Mutating a minibinder against an antibiotic biosynthesis monooxygenase

The starting design is a helical minibinder of 86 residues, set against a helical face and adjoining loop of antibiotic biosynthesis monooxygenase from an Anaerolineae bacterium. All structures and outcomes here are computed predictions, and none has been measured.

Target sequence: MIVIHVVVSIKPEYQAEFVSQEQKFMAAAQQMAGCRSFSLYKDVHQENTFAIYETWETSADFENYQQSDLFSQYRQSIGPMLMGEPTSNYYNAAPLTN

Starting design: SNNSSAGNVFVNAFLLKVAVKVMEEMEGRPLTEEEKQEVKDFLRRLMARDTPIAKFLRSGSWFKVSDEELEEIIRKALEEYREERR

Predicted structure:
């Protein structure tokens, strides 16, 4: 199972638009083959900061998502809203619980 | 394994897609699957270097640039790769 943890900071003027666009994008991404979860979290202690959490069944499923038109359109839409560089962490993991 | 043996550098599949597209344009033909793997291996080696392009590609900075800017940056890197392969 592939786990991705992304931390993004969003320009103050784009906060509401980012959440709206991210929700639409997540709904579409969740329909892609092998997507197990795709969630948005707000950092309650850092004003402009969000975390995105993704899980994919296989590395091939995750790679297909990254190569999709959906991902390309997402990058074009969200890129101008970013304050600084996203931080992405990638893990190959297995659940410890059922 | 490719990325694990090259240290901490993972090649984002989006960047590979862009690099393959640009290389196909430079060659004037589709790449084979073996050639796509060679491009991936080149990107991994490139991204492991201590150069401005490598730092740009390792960071999230490529997420913020236009498709045209990203393709041009990748084209310059692939021209070097193409010359090495000659």
């Amino acid at each position: 199972m592939i786990v991705i943890h992304v931390v993004v900071s969003i320009k103050p003027e784009y906060q509401a638009e980012f959440v709206s666009q991210e929700q639409k994008f997540m709904a579409a991404a969740q329909q892609m083959a092998g997507c197990r979860s795709f969630s948005l979290y707000k950092d309650v202690h850092q004003e402009n900061t969000f975390a995105i959490y993704e899980t994919w069944e296989t590395s091939a499923d995750f790679e297909n998502y990254q190569q999709s038109d959906l991902f390309s359109q997402y990058r074009q839409s969200i890129g101008p809203m970013l304050m600084g560089e996203p931080t992405s962490n990638y893990y190959n993991a297995a659940p410890l619980t059922n | 394994s490719n990325n694990s043996s090259a240290g901490n550098v993972f090649v984002n599949a989006f960047l590979l897609k862009v690099a393959v597209k640009v290389m196909e344009e430079m060659e004037g033909r589709p790449l084979t699957e073996e050639e796509k793997q060679e491009v991936k291996d080149f990107l991994r080696r490139l991204m492991a270097r201590d150069t401005p392009i490598a730092k740009f590609l390792r960071s999230g900075s490529w997420f913020k640039v236009s498709d045209e800017e990203l393709e041009e940056i990748i084209r310059k890197a692939l021209e070097e790769y193409r010359e090495e392969r000659r």

On the binder's first helix, Ala13 rests against target Glu63, Gln66 and Gln67, Phe14 against Phe71, Ser72 and Arg75, and Lys17 forms a salt bridge with Asp69. On its fourth helix, Trp62 meets target Phe71 and Arg75, Phe63 occupies a largely hydrophobic patch running from Phe71 to Leu82, and Ser61 and Lys64 face the loop around Gly84 and Glu85. Binder Asp67, on the fifth helix, pairs with target Arg75.

Each trial mutates the parent sequence, the best design so far. Its mutations are carried forward only if it ranks higher.

What does A13N+S66V+L70D do to the starting design? It ranks far lower, and the model cannot place it confidently on the target. Binder Ala13 sits snugly against target Gln66 and its neighbours, so asparagine may be too large. Burying a charge in place of binder Leu70 could also unsettle the fold, while Ser66 only grazes target Arg75.

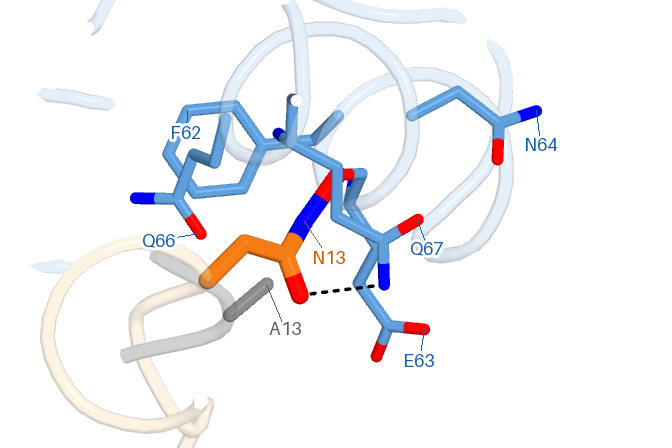
A13N near target Glu63, Gln66 and Gln67, with the old side chain gray, the new one orange and target residues blue. Here and below, any dashes link polar atoms that lie close in one sampled model; the text counts only contacts that most of the models share.

How does M23L+D41E+K64M fare? It is more likely to bind, by the model, and becomes the parent sequence. Binder positions 23 and 41 make no lasting target contact. Met64 keeps lysine's contacts with target Leu82 and Gly84 and adds Glu85, while binder Ser59 gains a hydrogen bond to Glu85 and Phe63 reaches Pro86. An uncharged, flexible chain plausibly suits this loop, though the three mutations share the credit.

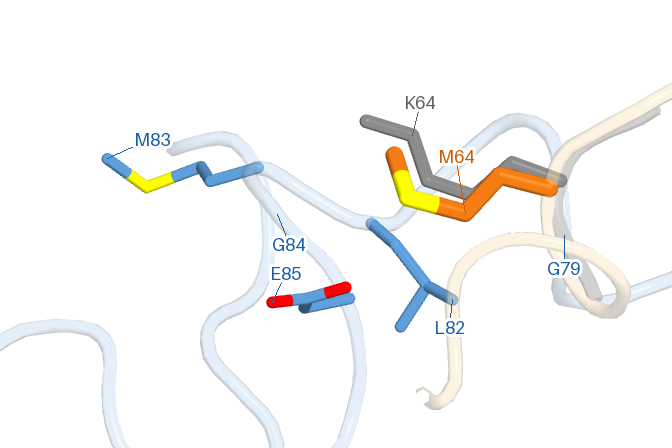
K64M beside target Leu82, Gly84 and Glu85.

What follows from S59K+M64Y? The pair is predicted to be very harmful. Binder Lys59 replaces a hydrogen bond to target Glu85 with a salt bridge, and Tyr64 extends to Pro86, which binder Phe63 no longer touches. The rigid ring may crowd its neighbour, but the contacts hardly explain so large a drop.

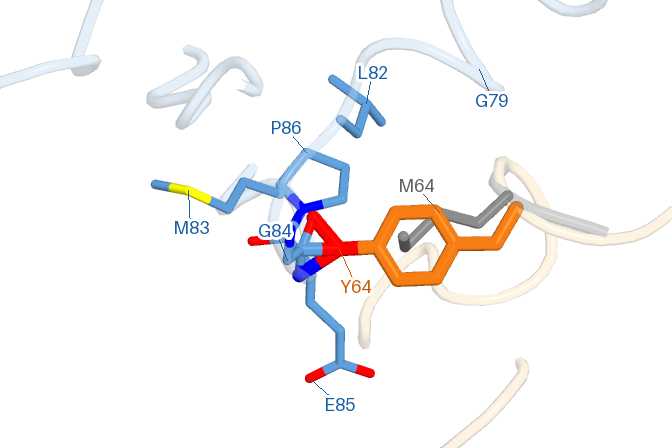
M64Y beside target Leu82, Gly84, Glu85 and Pro86.

Can F14L stand in for the ring on the first helix? The variant ranks lower. Binder Leu14 still meets target Phe71 and Arg75 but loses Ser72. Since this is the only mutation, the position appears to need more than hydrophobicity, perhaps the reach and flat face of a ring.

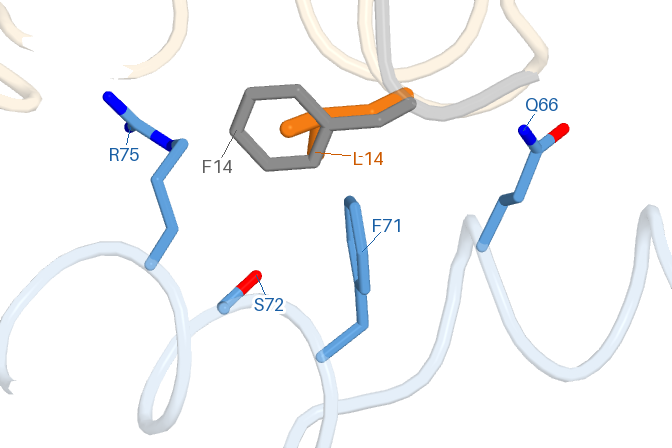
F14L with target Phe71, Ser72 and Arg75.

What happens with N12M+F63L? The design is less likely to bind, by the model. In the binder's opening loop, Met12 settles against target Phe62, Gln66 and Tyr90, which asparagine scarcely reaches. Leu63, however, gives up target Phe71, Tyr74 and Ile78, and binder Ser59 loses its bond to Glu85. An underfilled patch probably outweighs the added packing.

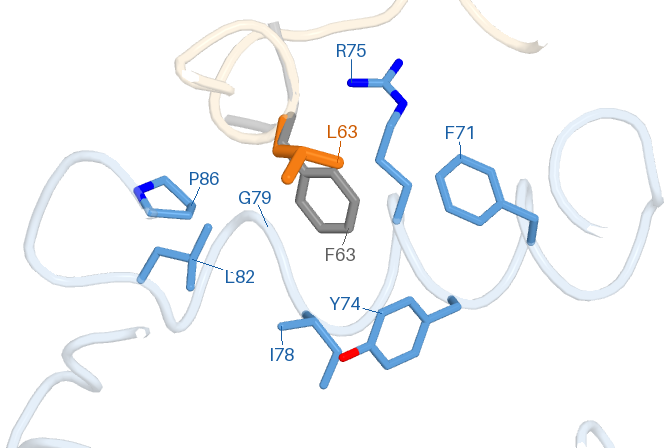
F63L among target Phe71, Tyr74, Arg75, Ile78 and Pro86.

And F63M alone? It is predicted to be harmless, ranking about level, so the parent sequence stays. Binder Met63 loses target Tyr74 but holds Phe71, Arg75, Ile78 and Pro86. Being longer than leucine and unbranched, methionine seems able to span the patch without a ring.

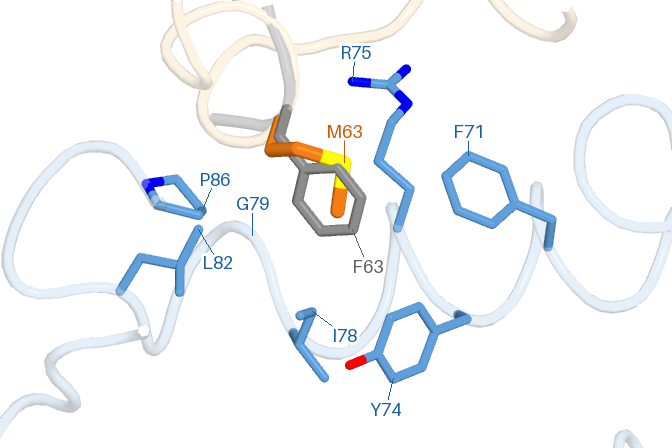
F63M among target Phe71, Tyr74, Arg75, Ile78 and Pro86.

Where does N12Y+D67S+L70M land? It ranks below the parent sequence. Binder Ser67 hydrogen-bonds to target Arg75 and Gln76 but cannot supply aspartate's salt bridge, a likely cost. Tyr12 leans on target Tyr90, and Met70 makes no stable contact. Binder Ala13 also loses its packing on target Gln66, and Ser59 its bond to Glu85.

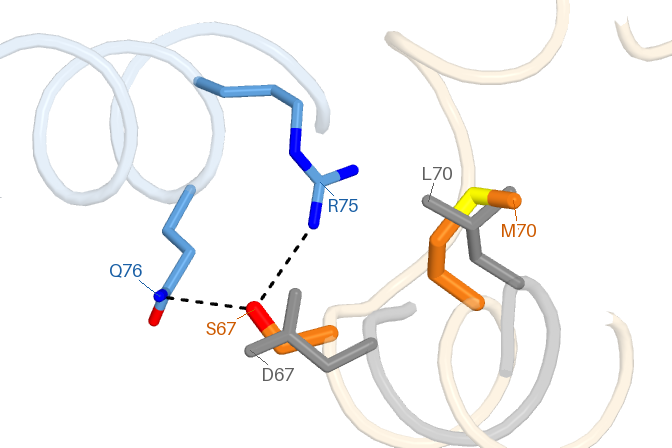
D67S and L70M near target Arg75 and Gln76.

What does N12H bring? The mutation is predicted to be helpful and joins the parent sequence. Where asparagine only brushes target Gln66 and Tyr90, binder His12 hydrogen-bonds to Gln66 and lies against both it and Phe71. A compact ring with polar nitrogens seems well matched to a spot where an amide adjoins an aromatic side chain.

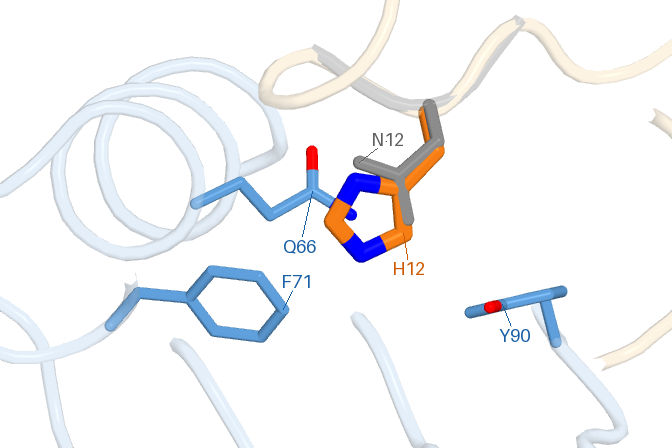
N12H with target Gln66, Phe71 and Tyr90.

How does W62F+V65E+S66D compare? It ranks lower. Binder positions 62 and 65 keep their backbone hydrogen bonds to target Arg75, but neither new acid forms a salt bridge with it. Phe62, smaller than tryptophan, misses target Phe71, and binder Phe63 loses Ile78, Gly79 and Leu82. The larger ring may help seat the fourth helix.

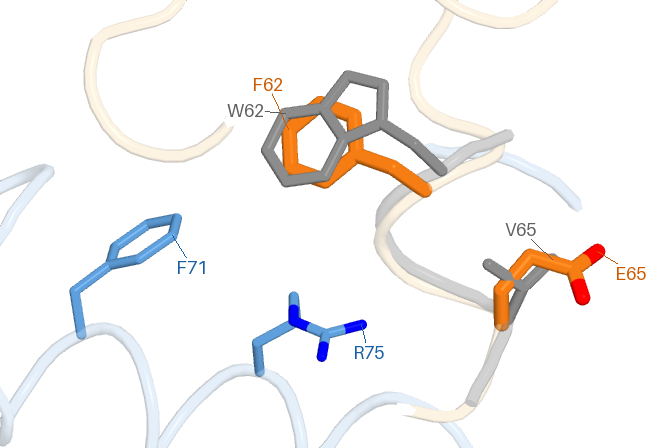
W62F and V65E near target Phe71 and Arg75.

Does S61A make a difference? It is predicted to be neutral and is not kept. Binder Ala61 touches target Glu85 without serine's hydrogen bond, and the bond from binder Ser59 goes too. These bonds seem to add little, perhaps because water can readily replace them.

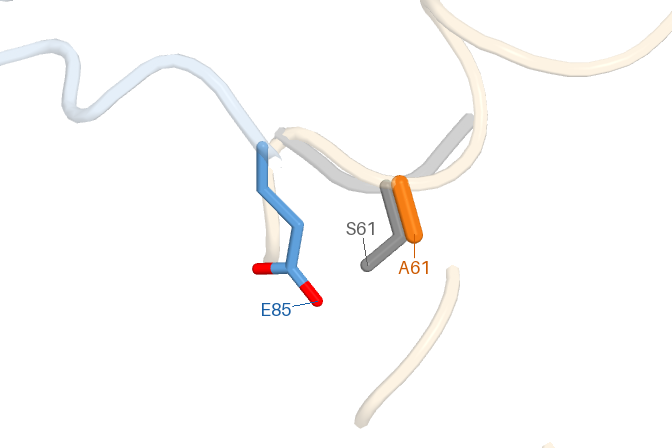
S61A beside target Glu85.

What comes of K17Q+F63E+L70E? The design is much less likely to bind, by the model, which finds no reliable placement for it. Glutamate at binder position 63 would bring a charge into the target's hydrophobic patch, a plausible cause. Removing binder Lys17's salt bridge to target Asp69, or charging position 70, may contribute.

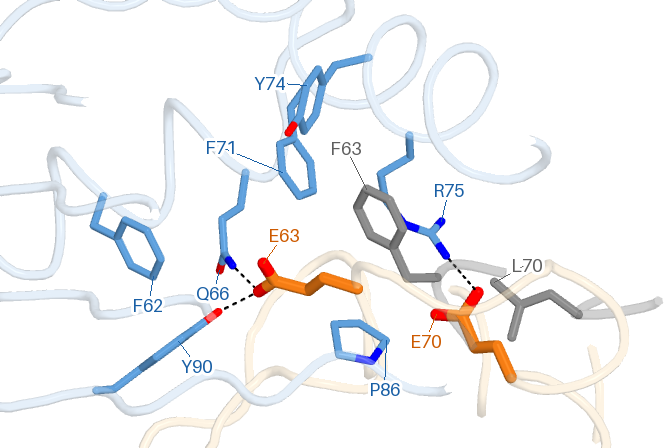
F63E and L70E with target Phe71, Tyr74, Arg75 and Pro86.

What if H12N+L23M+M64K restores those starting residues? The result ranks far lower. Binder Asn12 loses the hydrogen bond to target Gln66 and the packing on Phe71, while Met23 stays off the interface. Lys64 loses target Glu85, and binder Phe63 parts from Ile78, Gly79 and Pro86. Both ends of the interface appear to loosen.

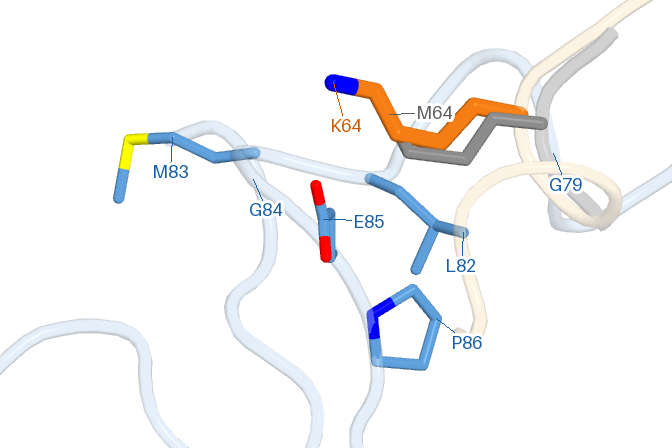
M64K beside target Leu82, Gly84 and Glu85.

How about H12N+M64R? This pair is predicted to be harmful. Binder Asn12 again forfeits histidine's contacts, and Arg64 touches target Leu82 and Gly84 without pairing with the nearby Glu85. Binder Lys17 loses its salt bridge, and Phe63 loses target Pro86. Position 12 alone could account for the drop, so arginine's share is uncertain.

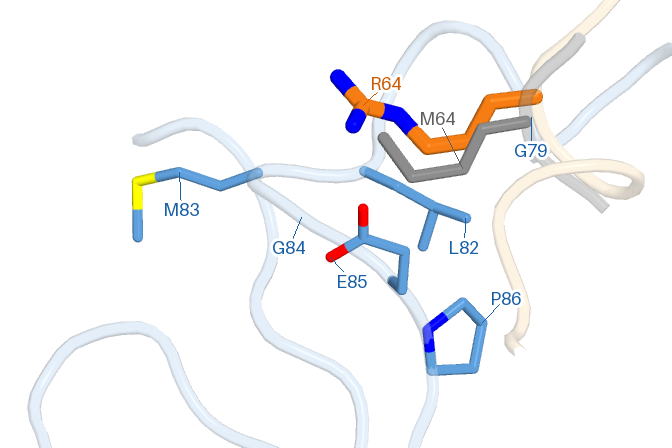
M64R beside target Leu82, Gly84 and Glu85.

What is the effect of F63A+M64K? By the model, binding becomes far less likely. Binder Ala63 only skims target Arg75, Gly79 and Leu82, and Lys64 keeps just Leu82. Binder Lys17 and Ser59 also lose their links to target Asp69 and Glu85. A methyl group presumably leaves most of the hydrophobic patch empty.

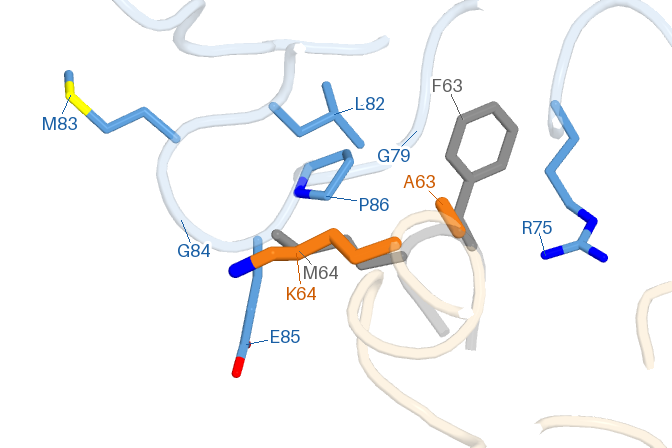
F63A and M64K with target Arg75, Gly79, Leu82 and Glu85.

How does F14Y+M64L+S66N turn out? It ranks lower. Binder Tyr14 keeps phenylalanine's partners and adds a hydrogen bond to target Ser72, Leu64 matches methionine's contacts, and Asn66 still only grazes target Arg75. These contacts do not explain the decline, though binder Phe63's loss of target Tyr74 and Gly79 suggests a shift in seating.

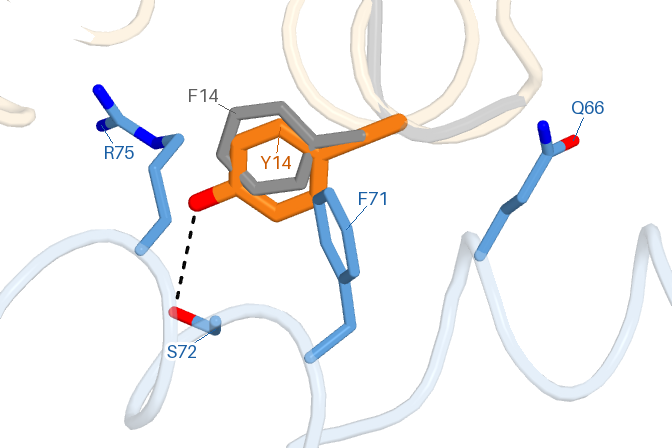
F14Y with target Phe71, Ser72 and Arg75.

What does S61P+W62L+L70E do? The combination is predicted to be strongly harmful. Binder Pro61 moves from target Glu85 to Phe71, and Leu62 leaves Phe71 for Glu85, suggesting that the fourth helix has been repositioned. Glu70 gains a salt bridge to target Arg75, and the backbone at binder positions 63 and 64 bonds to Glu85. Binder His12, however, loses its hold on target Gln66 and Phe71, so the new bonds seem to come at the expense of the overall fit.

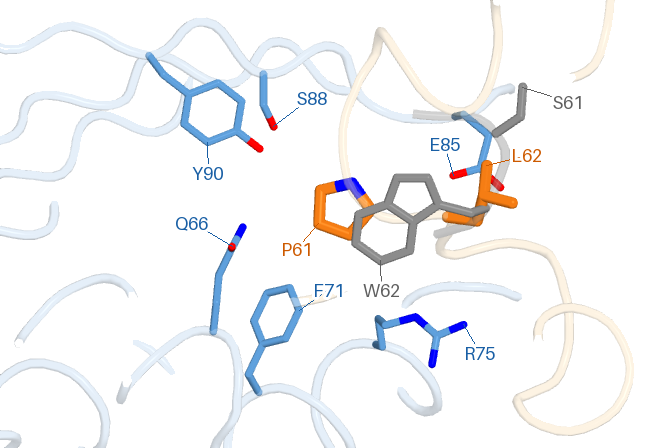
W62L and S61P with target Phe71, Arg75 and Glu85.

Where does N3Q+W62Y+D67N rank? It falls far below the parent sequence. Binder position 3 stays clear of the target. Tyr62 keeps its backbone bond to target Arg75 but loses tryptophan's packing, and Asn67 hydrogen-bonds to Arg75 and Gln76 without a salt bridge. Binder Phe63 also loses target Tyr74, Gly79 and Leu82. Weakening both the packing and the charge pairing at Arg75 is a likely explanation.

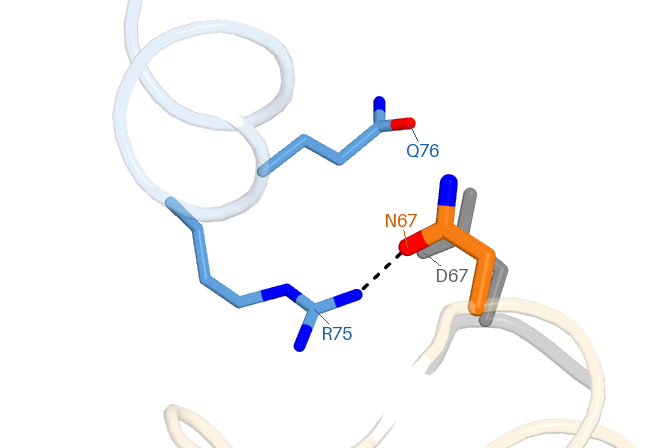
D67N with target Arg75 and Gln76.

What does F10Y+A54G change? The design is more likely to bind, by the model, and becomes the parent sequence. In the binder's opening loop, Phe10 touches only target Tyr90, whereas Tyr10 also packs against Phe62 and Gln66 and hydrogen-bonds to Gln66. The hydroxyl plausibly anchors the ring. Binder position 54, on the third helix, is off the interface, but an indirect effect cannot be excluded.

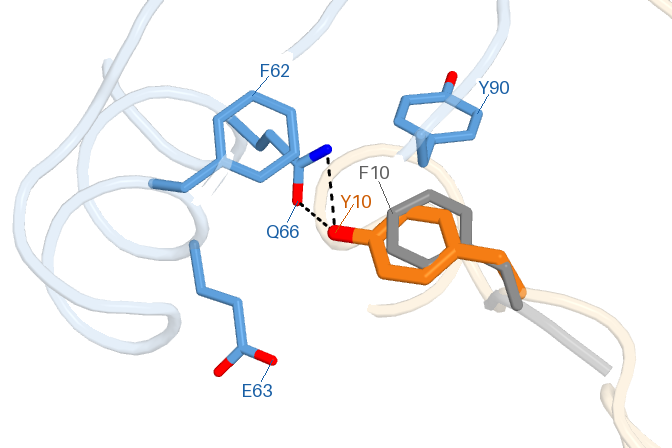
F10Y with target Phe62, Gln66 and Tyr90.

And what of Y10S+F63Y? It ranks far lower. Binder Ser10 has a hydroxyl but too little reach to hold any target contact. Tyr63 retains target Phe71, Arg75 and Pro86 but loses Tyr74, Ile78, Gly79 and Leu82, perhaps because its hydroxyl fits poorly in nonpolar surroundings. Either mutation could be responsible.

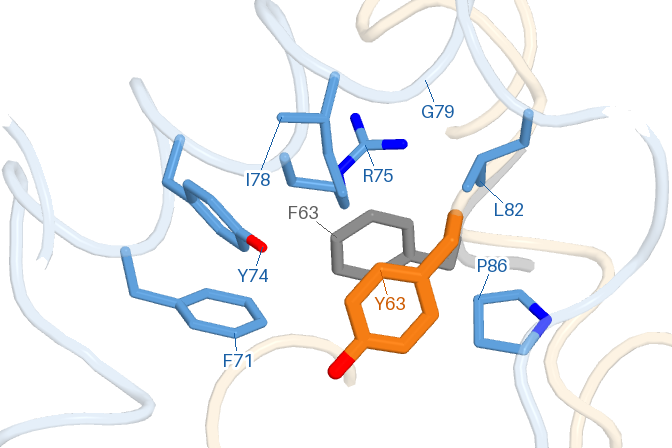
F63Y among target Phe71, Tyr74, Arg75, Ile78 and Leu82.

The best design overall carries F10Y+N12H+M23L+D41E+A54G+K64M. It ranks far higher than the start, and its interface is predicted with confidence.

Final design: SNNSSAGNVYVHAFLLKVAVKVLEEMEGRPLTEEEKQEVKEFLRRLMARDTPIGKFLRSGSWFMVSDEELEEIIRKALEEYREERR

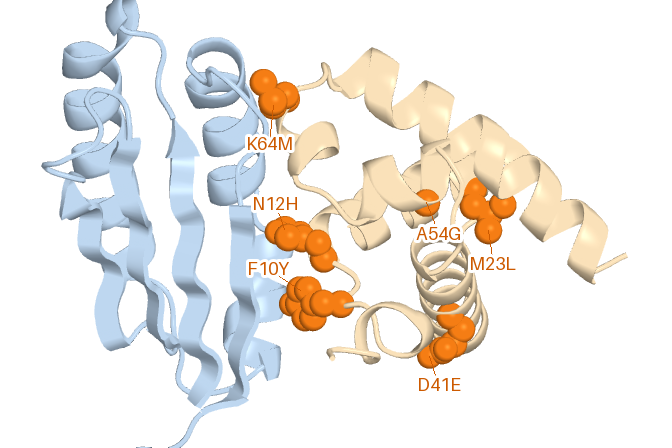
The whole final complex, with the target pale blue, the binder pale orange and side chains that differ from the start as orange spheres.

The predictions favor a binder that covers the target's hydrophobic patch while holding Gln66 and Arg75. Binder position 63 needs a large nonpolar side chain, phenylalanine or methionine, for the surface around target Phe71 and Ile78. Phe14 and Trp62 supply further packing on target Phe71 and Arg75, and Asp67 supplies the opposing charge for Arg75. Around target Gln66, the favored binder residues are rings that can hydrogen-bond, Tyr10 and His12, beside a small Ala13. Methionine at binder position 64 suits the target loop, while Ser61's bond to target Glu85 looks dispensable.

The predictions argue against leucine at binder position 14 and, less directly because those mutations come in groups, against small or polar residues at 63, smaller replacements for Trp62, loss of the charge at 67, and basic or aromatic residues at 64. They also discourage adding a salt bridge or hydrogen bond at the expense of the surrounding packing.